# Reshaping a nanobody against a Catenibacterium DNA-binding protein

The target is a DNA-binding protein from Catenibacterium, or possibly one domain of it: MNSQTNSLKMLTREETSKLLNTSLNTLDMLREVGVLKAIKIGKNYMYSQFAIKQFQLDYEGYELSNLVTITNSYKQVSTLEKGRN

The starting binder is a 126-residue nanobody: QVQLVESGGGLVQAGDSLRLSCAASGRTFSRYLYGWFRQALGKEREFVAVIHIRNGGTYYTDSVKGRFTISRDNAKNTVYLQMNSLKPEDTAVYYCARLKKGARIDRITASSVDYWGQGTQVTVSS

Modelled complex:
């Protein structure tokens, strides 16, 4: 079995929601705000395993309970930029 | 348990450069924000610079932008502060710090810190 092929699998919205143990509505908010990156393929948003790992690393310790906290946490993490203030 | 040990401080003249180092012990180095604070005589500790170890994102206080550069070496568990074009007002004890998870990056204060180093003196003569 080729493990590289498995690591390249894009996850569906439903698969990602289950993996993260969160509702579909919450997942959509994370995507819409920009906290979790997705790629629209056809009519569906798909999530790379890399994007999910980056999200987990970048947002550890931040509150993501509703649109307000998700938006605030996005702003805080985005403050850490490569010299573009 | 984390221990932070600073080095590289000293006495220099205005316009000179110095590089501070901070060796961090313990686990999970790559998961945290690390940074530098400084305390001038008779003043409170103030934020200088911060770096996210894993992703390399940085943030600086306004008075050091363009002169100071924070960096890290994940293999050595070390954070650096390169200080160029030093001014007498940069004179202070410089402290390495690890920030708490979820800290507000746009308002970093001493309360944002969970571990401090012992500090290293930097003195810039005019």
């Amino acid at each position: 079995m080729n493990s590289q092929t498995n690591s390249l699998k894009m996850l569906t919205r439903e698969e990602t929601s289950k993996l993260l143990n969160t509702s579909l509505n919450t997942l959509d908010m994370l995507r819409e705000v920009g906290v979790l990156k997705a790629i629209k393929i056809g009519k569906n948003y798909m999530y790379s395993q890399f994007a999910i790992k980056q999200f987990q690393l970048d947002y550890e310790g931040y509150e993501l309970s509703n649109l307000v906290t998700i938006t605030n946490s996005y702003k805080q993490v985005s403050t850490l930029e490569k010299g573009r203030n | 348990q984390v221990q932070l040990v600073e080095s590289g401080g000293g006495l220099v003249q205005a316009g000179d450069s110095l590089r501070l180092s901070c060796a961090a012990s313990g686990r999970t180095f790559s998961r945290y924000l690390y940074g530098w604070f400084r305390q001038a005589l008779g003043k409170e500790r103030e934020f200088v610079a911060v770096i996210h170890i894993r992703n390399g994102g940085t943030y600086y206080t306004d008075s050091v932008k363009g002169r100071f550069t924070i960096s890290r070496d994940n293999a050595k568990n070390t954070v650096y502060l390169q200080m160029n074009s030093l001014k007498p007002e940069d004179t202070a004890v410089y402290y390495c710090a690890r920030l708490k998870k979820g800290a507000r990056i746009d308002r970093i204060t001493a309360s944002s810190v969970d571990y401090w180093g012992q500090g290293t003196q930097v003195t810039v003569s005019s």

Both chains are numbered sequentially, with no antibody scheme. The nanobody's three CDR loops meet a site spanning the target's helical Leu57 and Asp58, a loop from Glu60 to Tyr62, and a helical stretch bearing Gln76, Thr79 and Leu80.

Every structure and binding effect here comes from computation, not experiment. Each trial changes the working design, the best nanobody so far, and is compared with it.

## Trial 1: L33F/G102H/D106N

Leu33 in CDR1 rests against the target's Leu80. In CDR3, Gly102 skims the target's Glu60–Tyr62 loop and Asp106 hydrogen-bonds to its Gln76.

Together, these changes are predicted to diminish binding sharply, leaving no reliable pose. Two new rings may crowd the interface, or the lost charge may matter. The starting design stays.

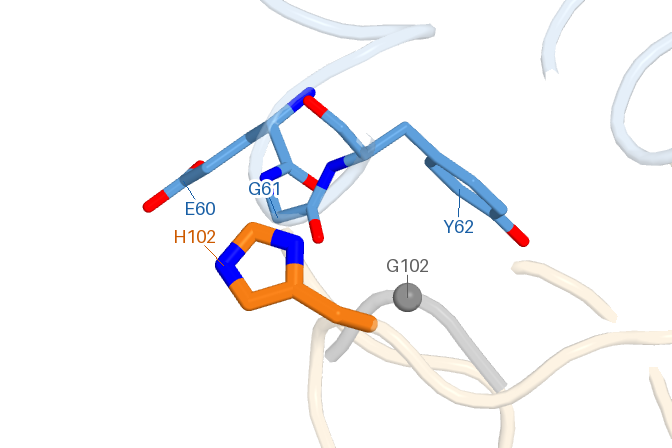
G102H, laid onto the earlier pose by the target's Glu60, Gly61 and Tyr62, with the old side chain gray, the new one orange and target residues blue. Dashes in these pictures mark polar contacts in a single prediction; the text counts only contacts that most of the models share.

## Trial 2: H52R/L99I

His52 in CDR2 leans on the target's Leu80, while Leu99 in CDR3 has no regular partner.

The variant underperforms in silico and is dropped. Its placement is too uncertain for contacts to explain the result or separate the two changes.

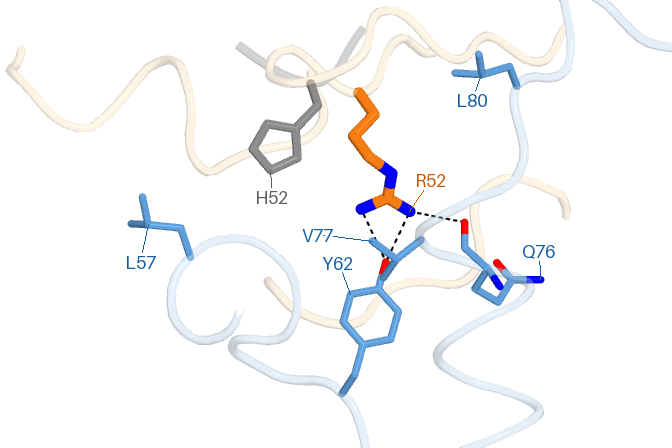
H52R near the target's Leu57, Val77 and Leu80.

## Trial 3: K101P/I105P

In CDR3, Lys101 forms a salt bridge with the target's Glu60. Ile105 nestles against the target's Gln76, Thr79 and Leu80, and its backbone hydrogen-bonds to Gln76.

The prolines are predicted to diminish binding, with no convincing pose, and are not kept. Proline restricts the backbone and lacks an amide hydrogen, which may distort the loop. The lysine's charge also disappears.

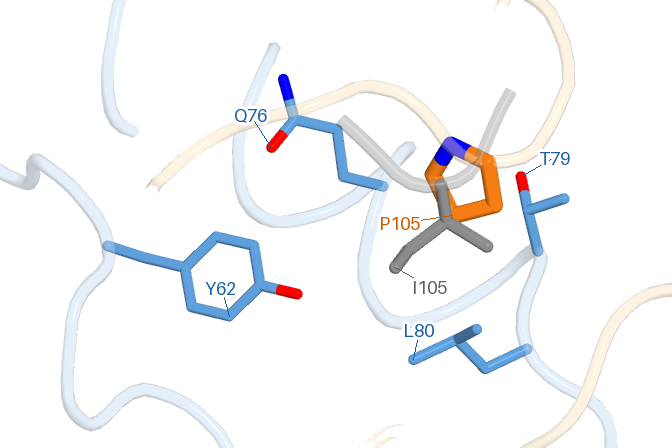
I105P beside the target's Gln76, Thr79 and Leu80.

## Trial 4: H52R/I105L

His52 and Ile105 both touch the target's Leu80, from CDR2 and CDR3 respectively.

This pair outperforms the start by a wide margin in silico and becomes the working design. Arg52 hydrogen-bonds to the backbone of the target's Val77. Leu105 keeps the backbone bond to the target's Gln76 and packs against Gln76 and Leu80, though no longer Thr79.

Nearby, the nanobody's Val50 reaches the target's Leu80, and its Arg54 gains contact with the target's Gln54 and a salt bridge to Asp58. The nanobody's Asn55 loses its bond to that aspartate, and Arg104 loosens from the target's Gln76. Arginine's reach and leucine's shape may together seat the loops better. Since H52R also appeared in trial 2, its value seems to depend on context.

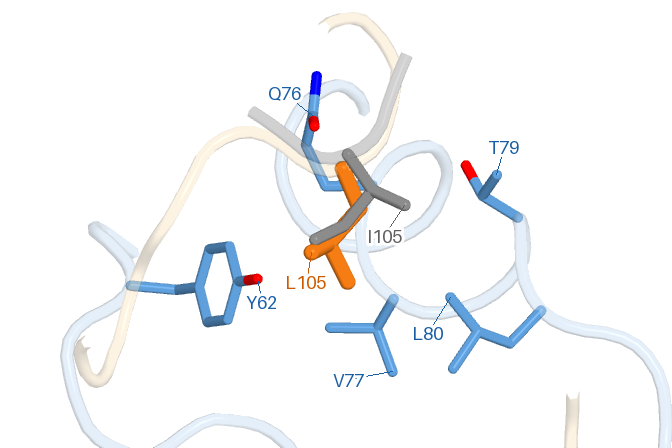
I105L among the target's Tyr62, Gln76, Thr79 and Leu80.

## Trial 5: G57E/D106Q

Gly57 in CDR2 brushes the target from Leu80 to Gly83, and Asp106 hydrogen-bonds to the target's Gln76.

Binding is predicted to diminish greatly, so the working design stands. No dependable pose emerges. Glutamate may be crowded or repelled near the target's Glu81, while glutamine may be too long to reproduce the aspartate's bonding.

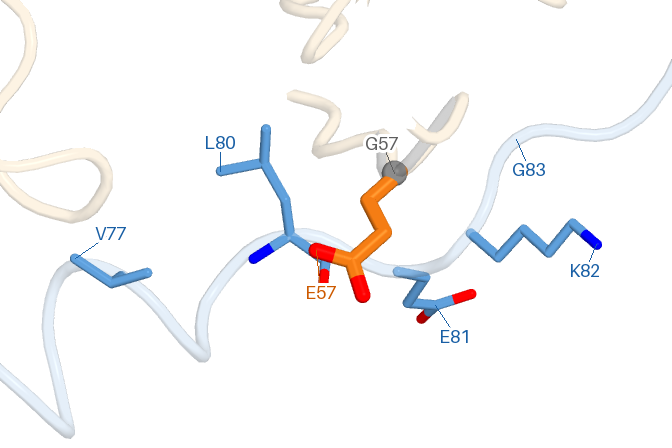
G57E laid onto the earlier pose, near the target's Leu80, Glu81 and Lys82.

## Trial 6: N55D/A103L/R104K

Asn55 in CDR2 grazes the target's Lys82. In CDR3, Ala103 bonds through its backbone to the target's Tyr62, and Arg104 lightly meets Gln76.

The variant performs about the same in silico and is not adopted. Leu103 preserves the backbone bond, which may explain why its bulk is tolerated. Asp55 and Lys104 only skim the target's Glu81 and Gln76, respectively. The nanobody's Val50 contact and backbone bonds from its Thr58 and Asp106 disappear at no evident net cost.

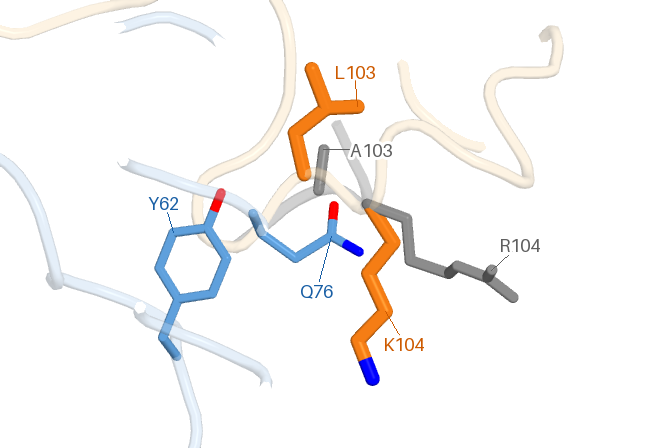
A103L and R104K by the target's Tyr62 and Gln76.

## Trial 7: R52L/Y59I

In CDR2, Arg52 bonds to the backbone of the target's Val77, and Tyr59 lies against its Thr79 and Leu80.

This version underperforms badly in silico, cannot be placed with confidence and is discarded. Leucine's side chain cannot hydrogen-bond, and isoleucine offers less surface than a tyrosine ring, so either loss could be responsible.

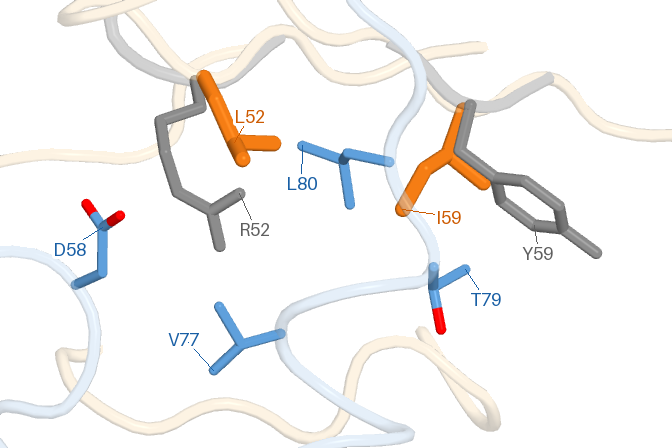
R52L and Y59I laid onto the earlier pose, near the target's Val77, Thr79 and Leu80.

## Trial 8: L33M/N55Y

Leu33 touches the target's Leu80, while Asn55 has only a glancing contact with its Lys82.

A large drop in predicted binding leaves the working design in place. With no trustworthy pose, the cause is unclear. Flexible methionine may fit less snugly than leucine, or tyrosine may be too big where aspartate was tolerated.

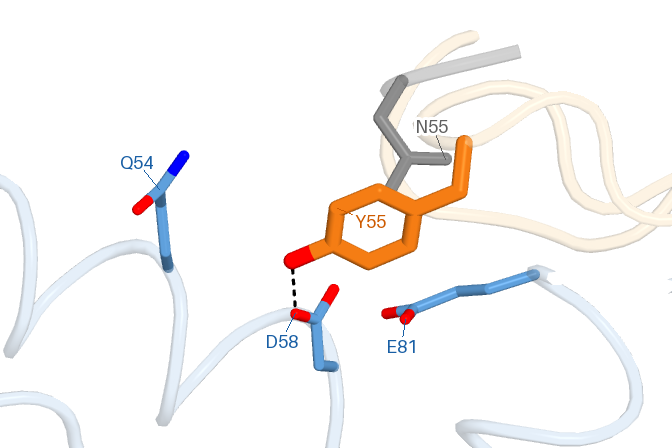
N55Y near the target's Gln54, Asp58 and Glu81.

## Trial 9: R52H/S112G

Arg52, bonded to the target's Val77 backbone, returns to histidine. Ser112 in CDR3 makes no lasting target contact.

The pair underperforms in silico and is set aside. His52 settles against the target's Leu57, and Gly112 stays out of contact. The nanobody's Asn55 regains its bond to the target's Asp58, but Arg54 loses its salt bridge there and Val50 leaves the target's Leu80. This partial reversal of trial 4 suggests that Arg52 helps organize CDR2.

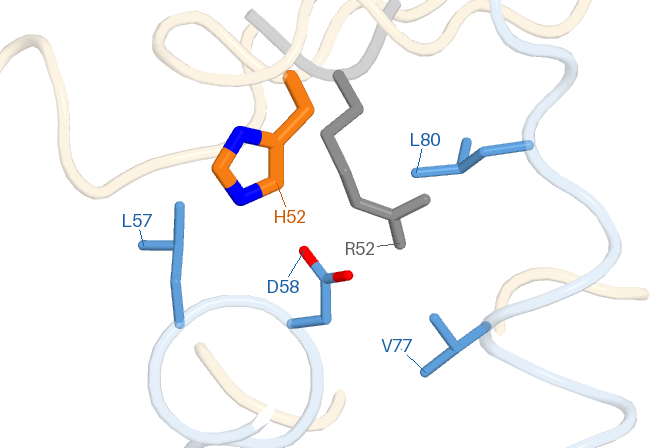
R52H among the target's Leu57, Asp58, Val77 and Leu80.

## Trial 10: L33M/G57L/K101Y

Leu33 and Gly57 both sit by the target's Leu80, and Lys101 pairs with its Glu60.

These changes are predicted to diminish binding severely and are not carried forward. The pose is unresolved, but tyrosine cannot form the salt bridge, leucine may crowd the glycine's space, and L33M recurs from trial 8.

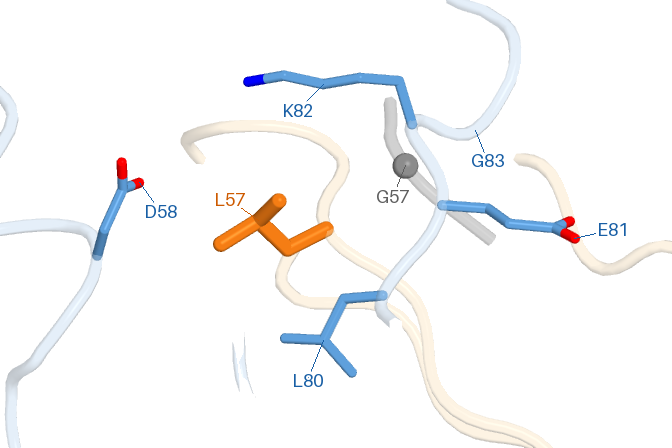
G57L beside the target's Leu80 through Gly83.

## Trial 11: R52H/A103G

Arg52 hydrogen-bonds to the target's Val77 backbone, and Ala103 uses its own backbone to bond with the target's Tyr62.

In silico, the variant falls far short of the working design, which stays. No firm pose is found. The drop exceeds that in trial 9, which also had R52H, hinting that glycine at 103 makes CDR3 too flexible.

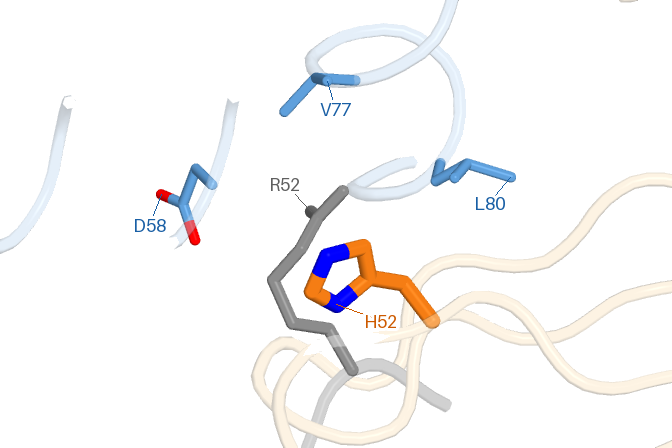
R52H near the target's Asp58, Val77 and Leu80.

## Trial 12: Y59N/L105R/D106L

Tyr59 and Leu105 both contact the target's Leu80, while Leu105 and Asp106 hydrogen-bond to its Gln76.

The trio underperforms heavily in silico, yields no credible pose and is rejected. It probably mismatches the surface twice, putting polar groups against the target's leucine and a hydrocarbon where its glutamine had a bonding partner.

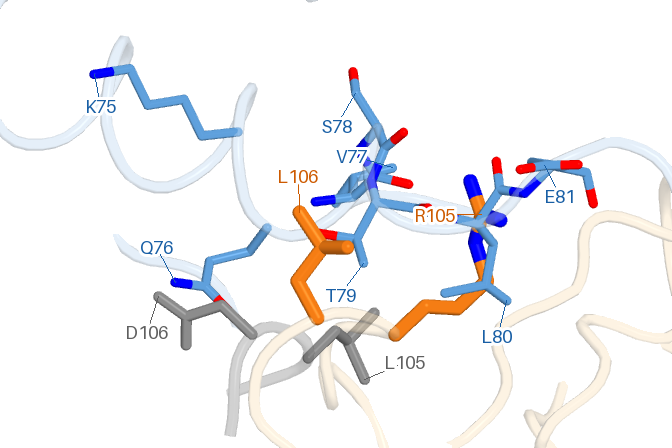
L105R and D106L laid onto the earlier pose, along the target's Lys75 through Glu81.

## Trial 13: R31L/A103R

Arg31 in CDR1, initially paired with the target's Glu60, now rests on its Leu57. Ala103 holds the backbone bond to the target's Tyr62.

Predicted binding diminishes steeply, and neither change is kept. There is no secure pose to explain why. Removing a positive charge near the target's acidic residues may hurt, or position 103 may accept leucine but not a long, charged arginine.

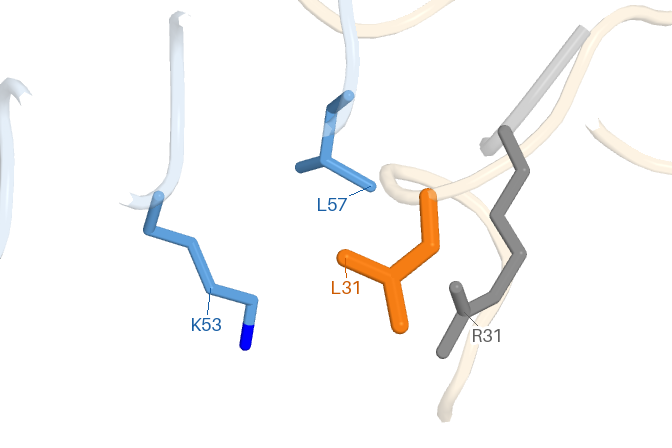
R31L by the target's Lys53 and Leu57.

## Trial 14: R54L/L105I

Arg54 in CDR2 lies along the target's Gln54, Leu57 and Asp58, forming a salt bridge with the aspartate. Leu105 sits against the target's Gln76 and Leu80.

The variant underperforms in silico, so the working design holds. Leu54 keeps only the contact with the target's Leu57. Ile105 retains its backbone bond but shifts its packing from the target's Gln76 to Thr79, still touching Leu80. The nanobody's Arg104 returns to Gln76, while Val50 and Arg52 lose their contacts. Both the missing salt bridge and the altered fit plausibly contribute.

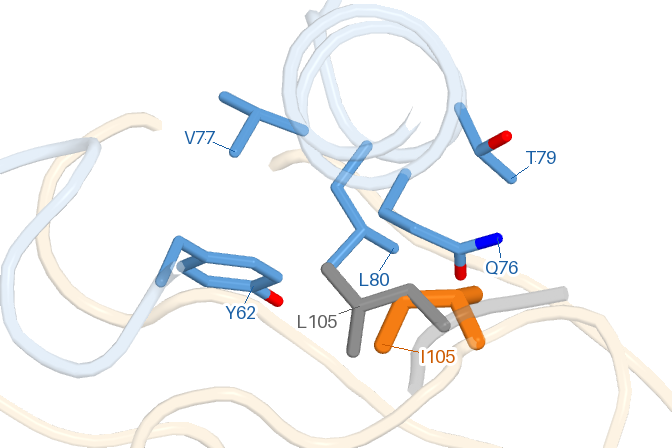
L105I among the target's Gln76, Val77, Thr79 and Leu80.

## Trial 15: G57P/G102L

Gly57 skirts the target's Leu80–Gly83 stretch, and Gly102 shares a backbone-to-backbone hydrogen bond with its Glu60.

Replacing both is predicted to diminish binding drastically, and the glycines stay. The pose is again uncertain. Glycine allows close approaches and unusual backbone angles, which may be why every variant replacing either one has fared poorly.

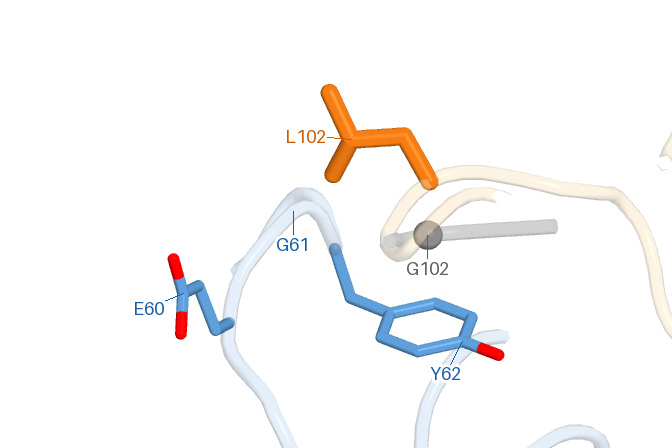
G102L laid onto the earlier pose, by the target's Glu60, Gly61 and Tyr62.

## Trial 16: L99I/R104L/S112G

All three positions are in CDR3. Leu99 and Ser112 have no consistent target partner, and Arg104 only grazes the target's Gln76.

The combination is predicted to boost binding and becomes the working design. The pose shifts, with Leu104 lying against the target's Asn72 and Lys75, Ile99 brushing Gln76, and Gly112 still out of contact. The nanobody's Leu33 and Lys100 backbone now engage the target's Gln76 too. Arg52 trades the target's Val77 backbone for that of Asp58, while Val50 leaves the target's Leu80 and Arg54 leaves its Gln54.

Leucine may suit the hydrocarbon stem of the target's Lys75 while avoiding charge repulsion. Still, no change is isolated, and L99I and S112G each appeared earlier in an underperforming variant.

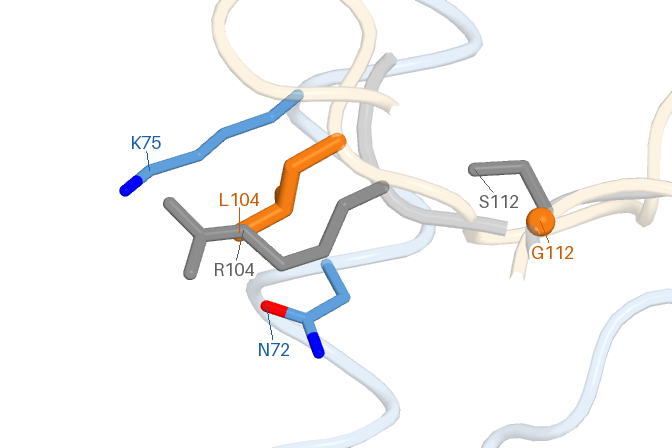
R104L and S112G, with the old binder laid onto the new pose and the target's Asn72 and Lys75 drawn.

## The resulting nanobody

The best design overall carries H52R/L99I/R104L/I105L/S112G: QVQLVESGGGLVQAGDSLRLSCAASGRTFSRYLYGWFRQALGKEREFVAVIRIRNGGTYYTDSVKGRFTISRDNAKNTVYLQMNSLKPEDTAVYYCARIKKGALLDRITASGVDYWGQGTQVTVSS

It far outperforms the start in silico, though its predicted interface is only moderately confident.

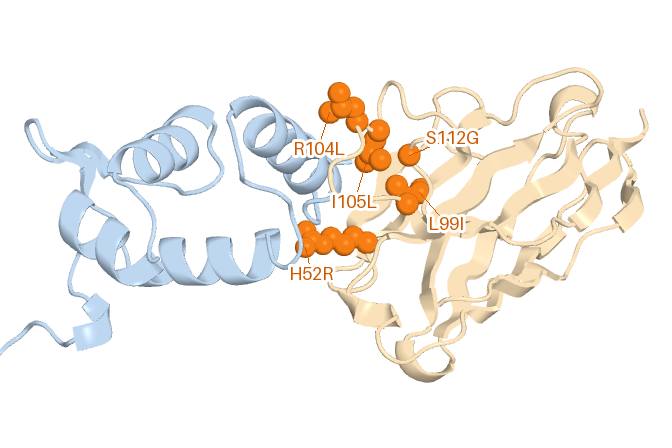
The final complex, with the target pale blue, the binder pale orange and side chains differing from the start as orange spheres.

## What this target wants

The predictions favor a nonpolar cover over the target's Thr79 and Leu80, supplied by the nanobody's Leu33, Tyr59, Leu105 and the stem of Arg52. Leu104 extends that packing to the target's Asn72 and Lys75. The target's Gln76 is the polar hub, bonding to the CDR3 backbone at Lys100, Gly102 and Ala103.

Along the target's acidic Leu57–Tyr62 stretch, the models favor long, positive hydrogen-bond donors: Arg52, Arg54 and Lys101, all bonding to target backbone in the final pose. The nanobody's Asn55 adds a bond to the target's Leu80 backbone.

They also favor keeping the nanobody's Gly57, Gly102 and Asp106, and avoiding prolines in the contact loops, polar replacements at 59 and 105, and larger or floppier residues at 33. Because every trial combined changes, these preferences are inferred from patterns rather than established one position at a time.